Scientist: The target is a VRR-NUC domain-containing protein from the Parcubacteria group: MPIPRIKTTKAIVPSEDNECMALANYLRLKGLRFSHIAQETPAGSYQFGVWKPAYKTLKRNKEMGVNQGVPDYIVMIERKGTEKAGPRNNILLFIEMKRELGGKVSTEQSEWINALNKVFGVVAVVCCGFEEAKNFIDAYVK

The starting minibinder is: MLKAFILALLRNGMDPKSARRFAFSQAKTLFKIAKENGDDDEETERKYEEGVEYIEAFFDELENQ

Predicted starting complex, target first:
Amino acid sequence: MPIPRIKTTKAIVPSEDNECMALANYLRLKGLRFSHIAQETPAGSYQFGVWKPAYKTLKRNKEMGVNQGVPDYIVMIERKGTEKAGPRNNILLFIEMKRELGGKVSTEQSEWINALNKVFGVVAVVCCGFEEAKNFIDAYVK
Amino acid sequence: MLKAFILALLRNGMDPKSARRFAFSQAKTLFKIAKENGDDDEETERKYEEGVEYIEAFFDELENQ
């Protein structure tokens, strides 16, 4: 089976941040309860082109239990019961966002996603770009 | 990873036709990511083919029940 080519030329490939901002706008438009999960609080800053670590923040994050690999987004899908189905549980979506080109899924991310998909009421997915995430959300929101 | 994903989709009410479609979409996304990371091309293609075969077998079995 031929493997689809990864797009190698675009004028500008949107950054992962831009894809996430588009997703957040869509989730707001849909009125869904959601949050970005800020796992990688920057532990430093650039000053005059030089990386300056914030060692206090690094230590505090570690002591607070900040761990790697949790998906970028948590989204609550609230479902109403129907005559046939009765009351229905909410669905908790976890979405790992990657840009369309050059994304990477770490071992930690894969392990989190696999474990999450074994939790009742949870679906975790990797999406390359906003459109994949939108299509997936639409499948549950209708 | 694909097995858990497929089961999660179905368990949470996605119709089998859509679940099949999203399962293939997820396999393609993971394959694309692995290729861009410079993973061994032959192994990456083998894993993708195994994933596709798994998805086909899973949903063919489901239709026969």

Colleague: The structures and binding changes we discuss are all computational predictions, not experimental observations.

Scientist: The first candidate makes the replacements F22L and E36V in the binder's second helix. How does it fare?

Colleague: The calculation disfavors it, so the starting design remains the current lead. Binder Phe22 lies against target Asn135, Phe136 and Ala139, while the smaller leucine reaches only Phe136. Binder Val36 touches the target loop at Gly102 and Gly103 but lacks the glutamate's hydrogen bond to the Gly102 backbone. Either loss could matter.

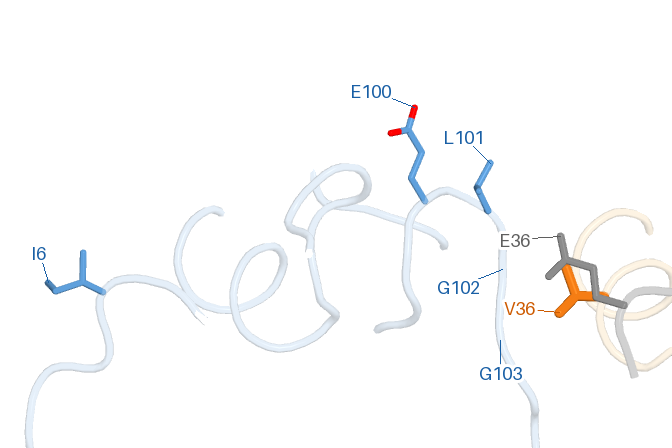
E36V near target Leu101, Gly102 and Gly103, with the old side chain gray, the new one orange and target residues blue. Each close-up shows one of several predicted models, with close polar atoms joined by dashes; the discussion ignores those that don't recur across predictions.

Scientist: What about T29H, in the same helix?

Colleague: The calculation is indifferent, and the replacement is not kept. Binder Thr29 touches target Val126 and Cys128 and hydrogen-bonds to Glu132. Histidine gives up Val126 but preserves the Cys128 contact and the hydrogen bond, so it seems able to fill much the same polar role.

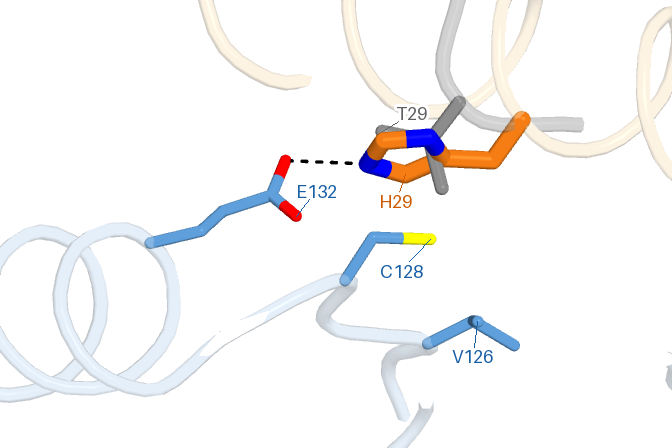
T29H beside target Val126, Cys128 and Glu132.

Scientist: And F5H, in the binder's first helix?

Colleague: That is strongly disfavored. Binder Phe5 covers a hydrophobic patch formed by target strand residues Val123, Ala124 and Val125 and helix residue Phe136. Histidine retains only Val125. Although still aromatic, it is probably too small and polar for this surface.

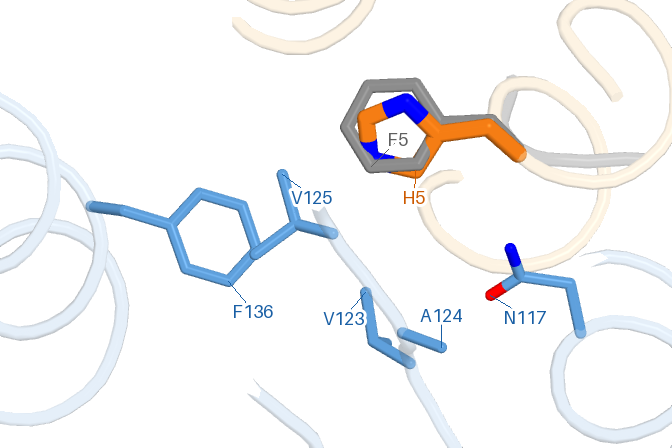
F5H with target Val123, Ala124, Val125 and Phe136.

Scientist: What does Q26K do in the second helix?

Colleague: The calculation strongly disfavors it. Binder Gln26 rests against target Val126 and hydrogen-bonds to its backbone, whereas lysine finds no lasting partner. A neutral amide can both donate and accept hydrogen bonds, which likely suits this strand better than a flexible, charged side chain.

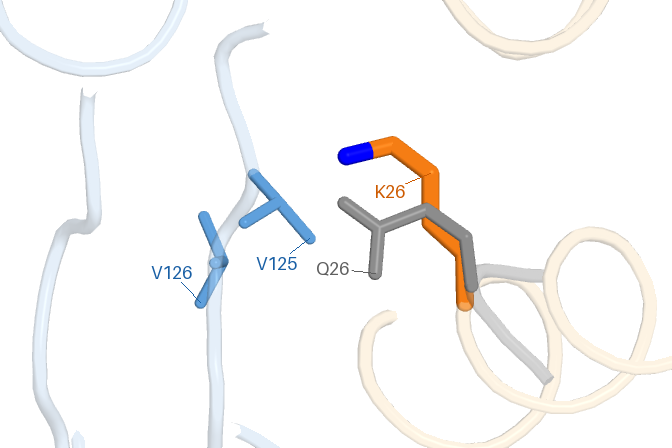
Q26K next to target Val125 and Val126.

Scientist: Suppose the first helix takes R11F and N12Y together.

Colleague: The pair is heavily disfavored. In the current lead, binder Arg11 touches target Phe120 and bonds to the Asn117 backbone. Binder Asn12 nestles among target Ile91, Gly121 and Val123, with hydrogen bonds to Arg79 and the Val122 backbone. The candidate cannot be placed reliably on the target, so its contacts are unknown. The bulky rings may disrupt this polar fit, but neither can be singled out.

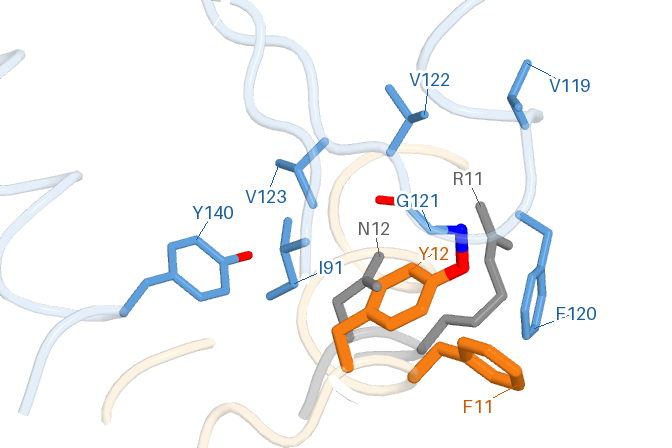
R11F and N12Y with target Ile91, Phe120, Gly121, Val122 and Val123.

Scientist: How about M14P, in the loop after that helix, with F22Y?

Colleague: This candidate is disfavored. Binder Pro14 still touches target Tyr140, as methionine does, but binder Leu9 loses its contact with that ring. Binder Tyr22 stays against target Phe136 and Ala139 and adds a hydrogen bond to the Asn135 backbone. The cost might come from a stiffer loop or from placing a hydroxyl by a hydrophobic surface.

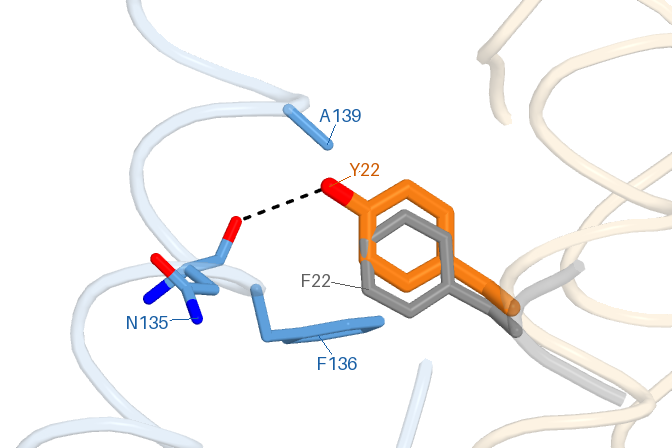
F22Y alongside target Asn135, Phe136 and Ala139.

Scientist: What happens with I33D and E36L, toward the end of the second helix?

Colleague: They come out about even, and the current lead stays. Binder Ile33 contacts target Lys104, Val105 and Cys128, and binder Glu36 contacts target Leu101 and Gly102. Neither new residue engages the target steadily, and binder Asn12 and Thr29 lose hydrogen bonds too. The contacts do not explain why so little changes.

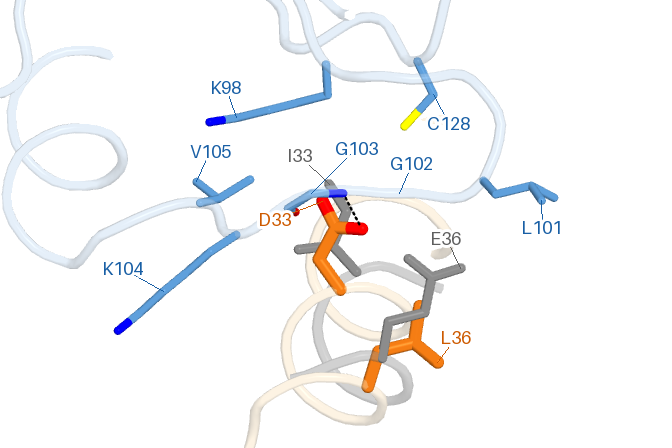
I33D and E36L near target Leu101, Gly102, Lys104, Val105 and Cys128.

Scientist: And E36S by itself?

Colleague: It is favored by the calculation and becomes the current lead. Serine keeps the contact with target Leu101 while dropping the bond to Gly102. Elsewhere, binder Lys32 gains a salt bridge to target Glu132, and binder Asn37 bonds to the backbone of target Gly103. A small polar residue may let the helix settle better against this loop, although each new interaction also appears in an earlier, disfavored candidate.

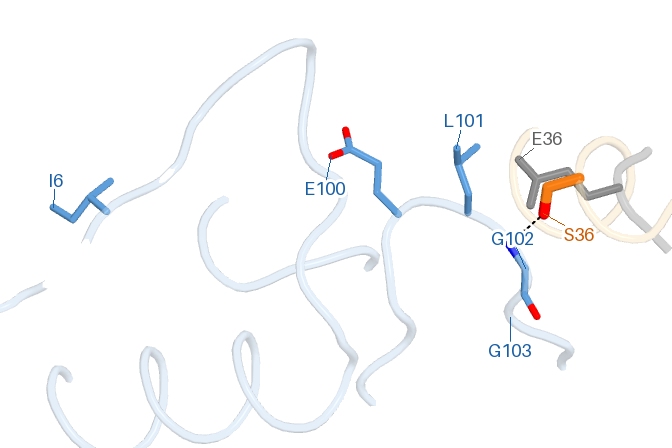
E36S beside target Glu100, Leu101, Gly102 and Gly103.

Scientist: With Ser36 carried forward, what do F5K and K32A do?

Colleague: The calculation strongly disfavors them. No dependable bound arrangement emerges, so we can only reason from the old contacts. Alanine cannot form binder Lys32's salt bridge to target Glu132, and binder Lys5 would bring a charge to the hydrophobic patch. Given F5H, losing the phenylalanine is a plausible cause, though this pair does not isolate it.

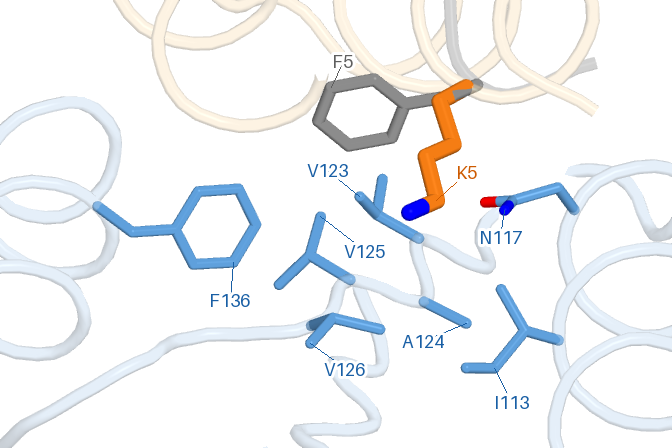
F5K with target Val123, Ala124, Val125 and Phe136.

Scientist: How does A8E fare in the first helix?

Colleague: It is sharply disfavored. Binder Ala8 touches target Asn117. Glutamate also reaches target Val122 and Val123, with modelled backbone hydrogen bonds at Gly121 and Val122. However, binder Arg11 and Asn12 lose their bonds to target Asn117 and Val122, and binder Phe5 loses target Ala124. Squeezing a charged group into this space probably costs more than the added contacts return.

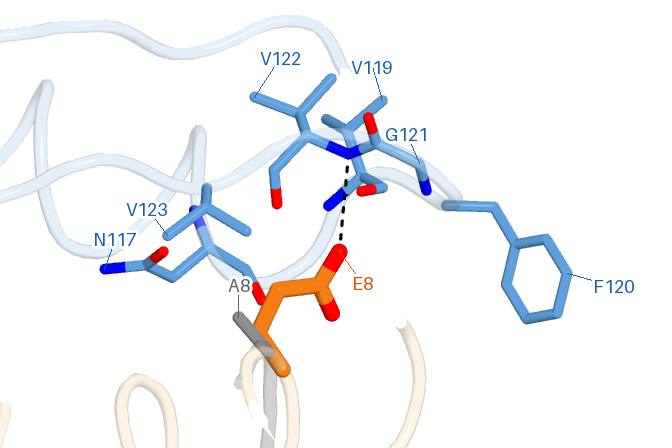
A8E among target Asn117, Gly121, Val122 and Val123.

Scientist: What about T29K with N37H, both in the second helix?

Colleague: That combination is strongly disfavored. Binder Lys29 makes a salt bridge to target Glu132, threonine's hydrogen-bond partner, and bonds to the Val126 backbone. Binder His37 preserves asparagine's contacts with target Gly103 and Lys104. Meanwhile, binder Phe5 loses target Val123 and Ala124, and binder Phe22 loses target Asn135. The attractive local bonds may come at the expense of aromatic packing elsewhere.

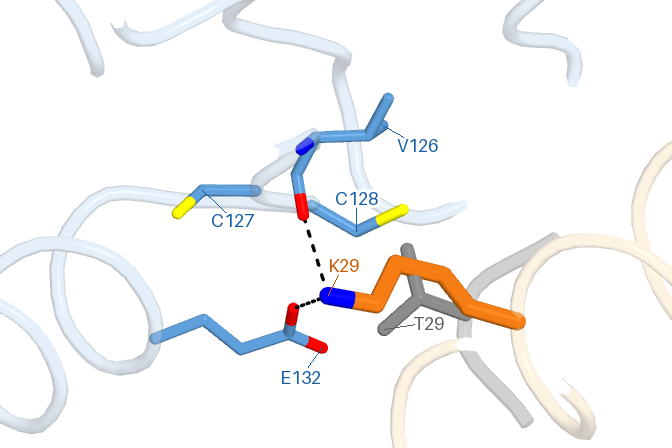
T29K near target Val126, Cys128 and Glu132.

Scientist: Returning to binder position 26, what does Q26D give?

Colleague: The calculation disfavors it by a wide margin. Aspartate loses glutamine's hold on target Val126, and binder Phe5 slips from target Ala124. Since lysine also fares badly, the position seems to need glutamine's reach and neutral amide rather than a charge of either sign.

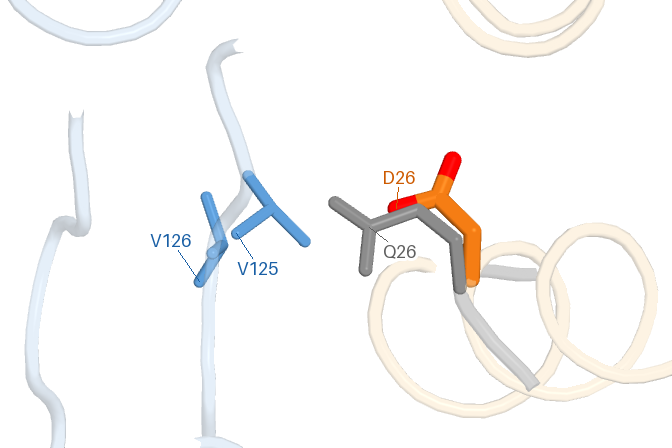
Q26D next to target Val125 and Val126.

Scientist: And R11A alone, in the first helix?

Colleague: The outcome is essentially unchanged, so arginine stays. Alanine gives up the contacts with target Asn117 and Phe120 and makes no steady new ones, suggesting that they are dispensable. The earlier R11F and N12Y result therefore more likely reflects the added phenylalanine or the change at binder Asn12 than the loss of arginine.

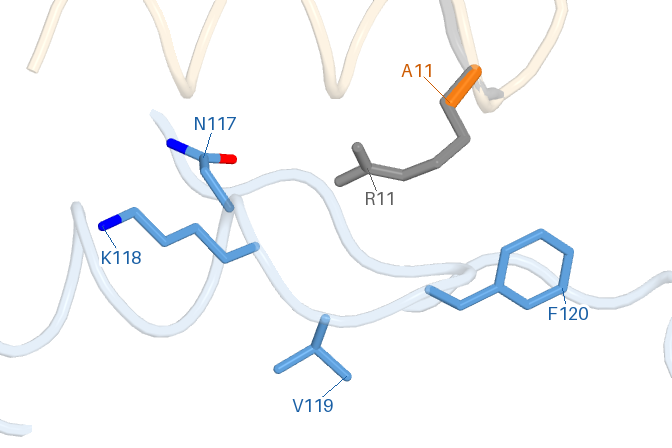
R11A beside target Asn117, Lys118, Val119 and Phe120.

Scientist: What is the verdict on L30K, in the second helix?

Colleague: It is disfavored. Binder Leu30 leans on target Val126, while lysine makes no sustained contact. Binder Met1, Phe5 and Gln26 also lose some packing, though binder Lys32 gains a bond to the target Glu100 backbone. A hydrophobic partner for that valine probably helps seat the binder.

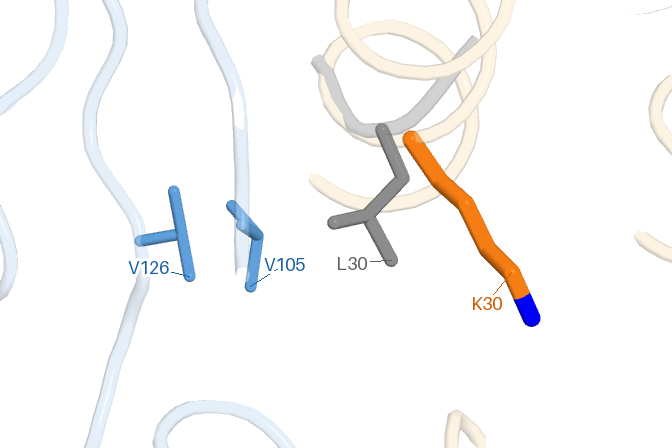
L30K with target Val105 and Val126.

Scientist: How do F31R and N37H fare together in that helix?

Colleague: The calculation favors them, and both join the current lead. Binder position 31 has no steady target contact before or after. Binder His37 stays against target Lys104 but lacks asparagine's bond to Gly103. Binder Ser36 gains a bond to the target Glu100 backbone, while binder Thr29 and Ile33 leave target Cys128. These mixed shifts offer no clear explanation, and neither replacement can take sole credit.

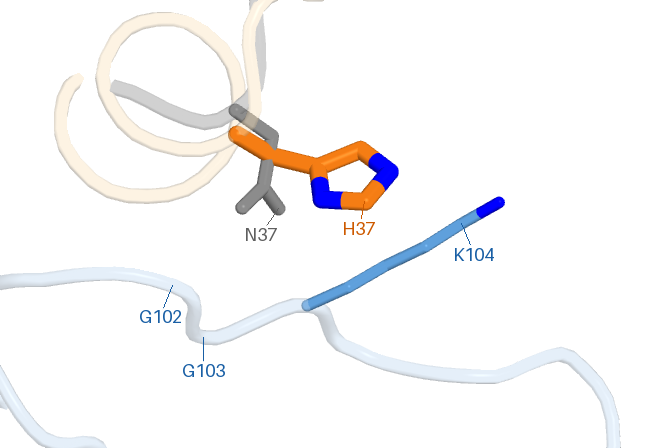
N37H near target Gly102, Gly103 and Lys104.

Scientist: From there, what about I33L in the second helix with E49R in the third?

Colleague: They are neither favored nor disfavored, and are not adopted. Binder Ile33 now touches target Lys98, Lys104 and Val105; leucine keeps Lys98 and trades the others for Gly103. Binder position 49 has no steady target partner either way. As with the candidate containing I33D, position 33 appears tolerant.

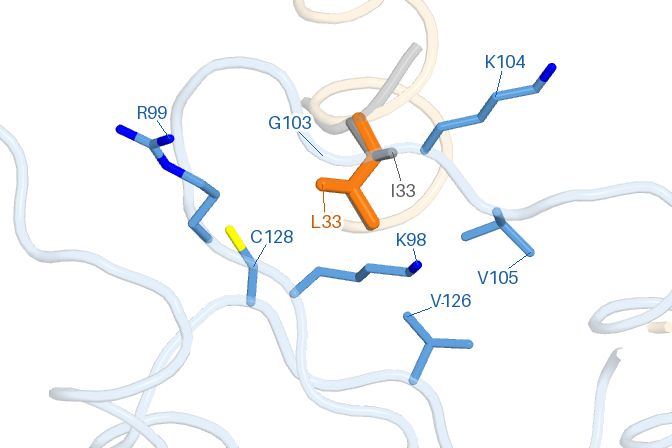
I33L among target Lys98, Gly103, Lys104 and Val105.

Scientist: Which design is best overall?

Colleague: The one carrying F31R, E36S and N37H. The calculation favors it over the start, and its interface is predicted with confidence.

Its sequence is: MLKAFILALLRNGMDPKSARRFAFSQAKTLRKIAKSHGDDDEETERKYEEGVEYIEAFFDELENQ

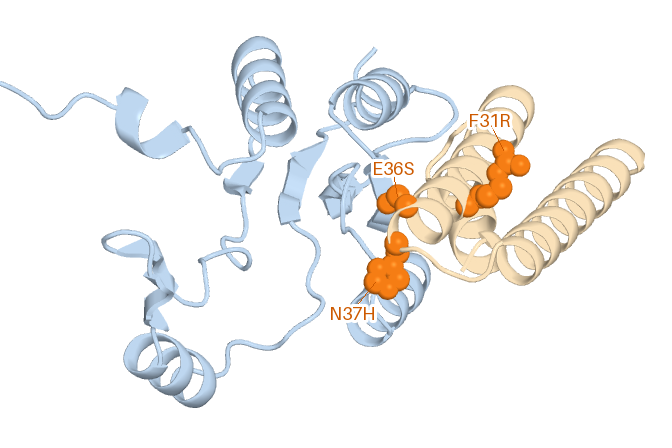
The final complex, with the target pale blue, the binder pale orange and the side chains changed by F31R, E36S and N37H as orange spheres.

Scientist: So what does this target want from a binder?

Colleague: The predictions favor hydrophobic coverage of the target strand from Val123 to Val126, together with hydrogen bonding to its backbone. Single replacements give the clearest guidance for the binder: a large nonpolar ring at Phe5, a small side chain at Ala8, a neutral amide at Gln26 and a hydrophobic residue at Leu30. Paired replacements suggest, less firmly, keeping binder Asn12 by the strand and Phe22 against target Phe136.

Around that core, the predictions favor serine at binder position 36, facing the target loop, and Arg31 with His37 as a pair. They accept threonine or histidine at 29, near target Glu132, and leave some freedom at 11 and 33. They argue against charges at binder positions 5, 8, 26 and 30, and against adding polar contacts that disturb the core packing.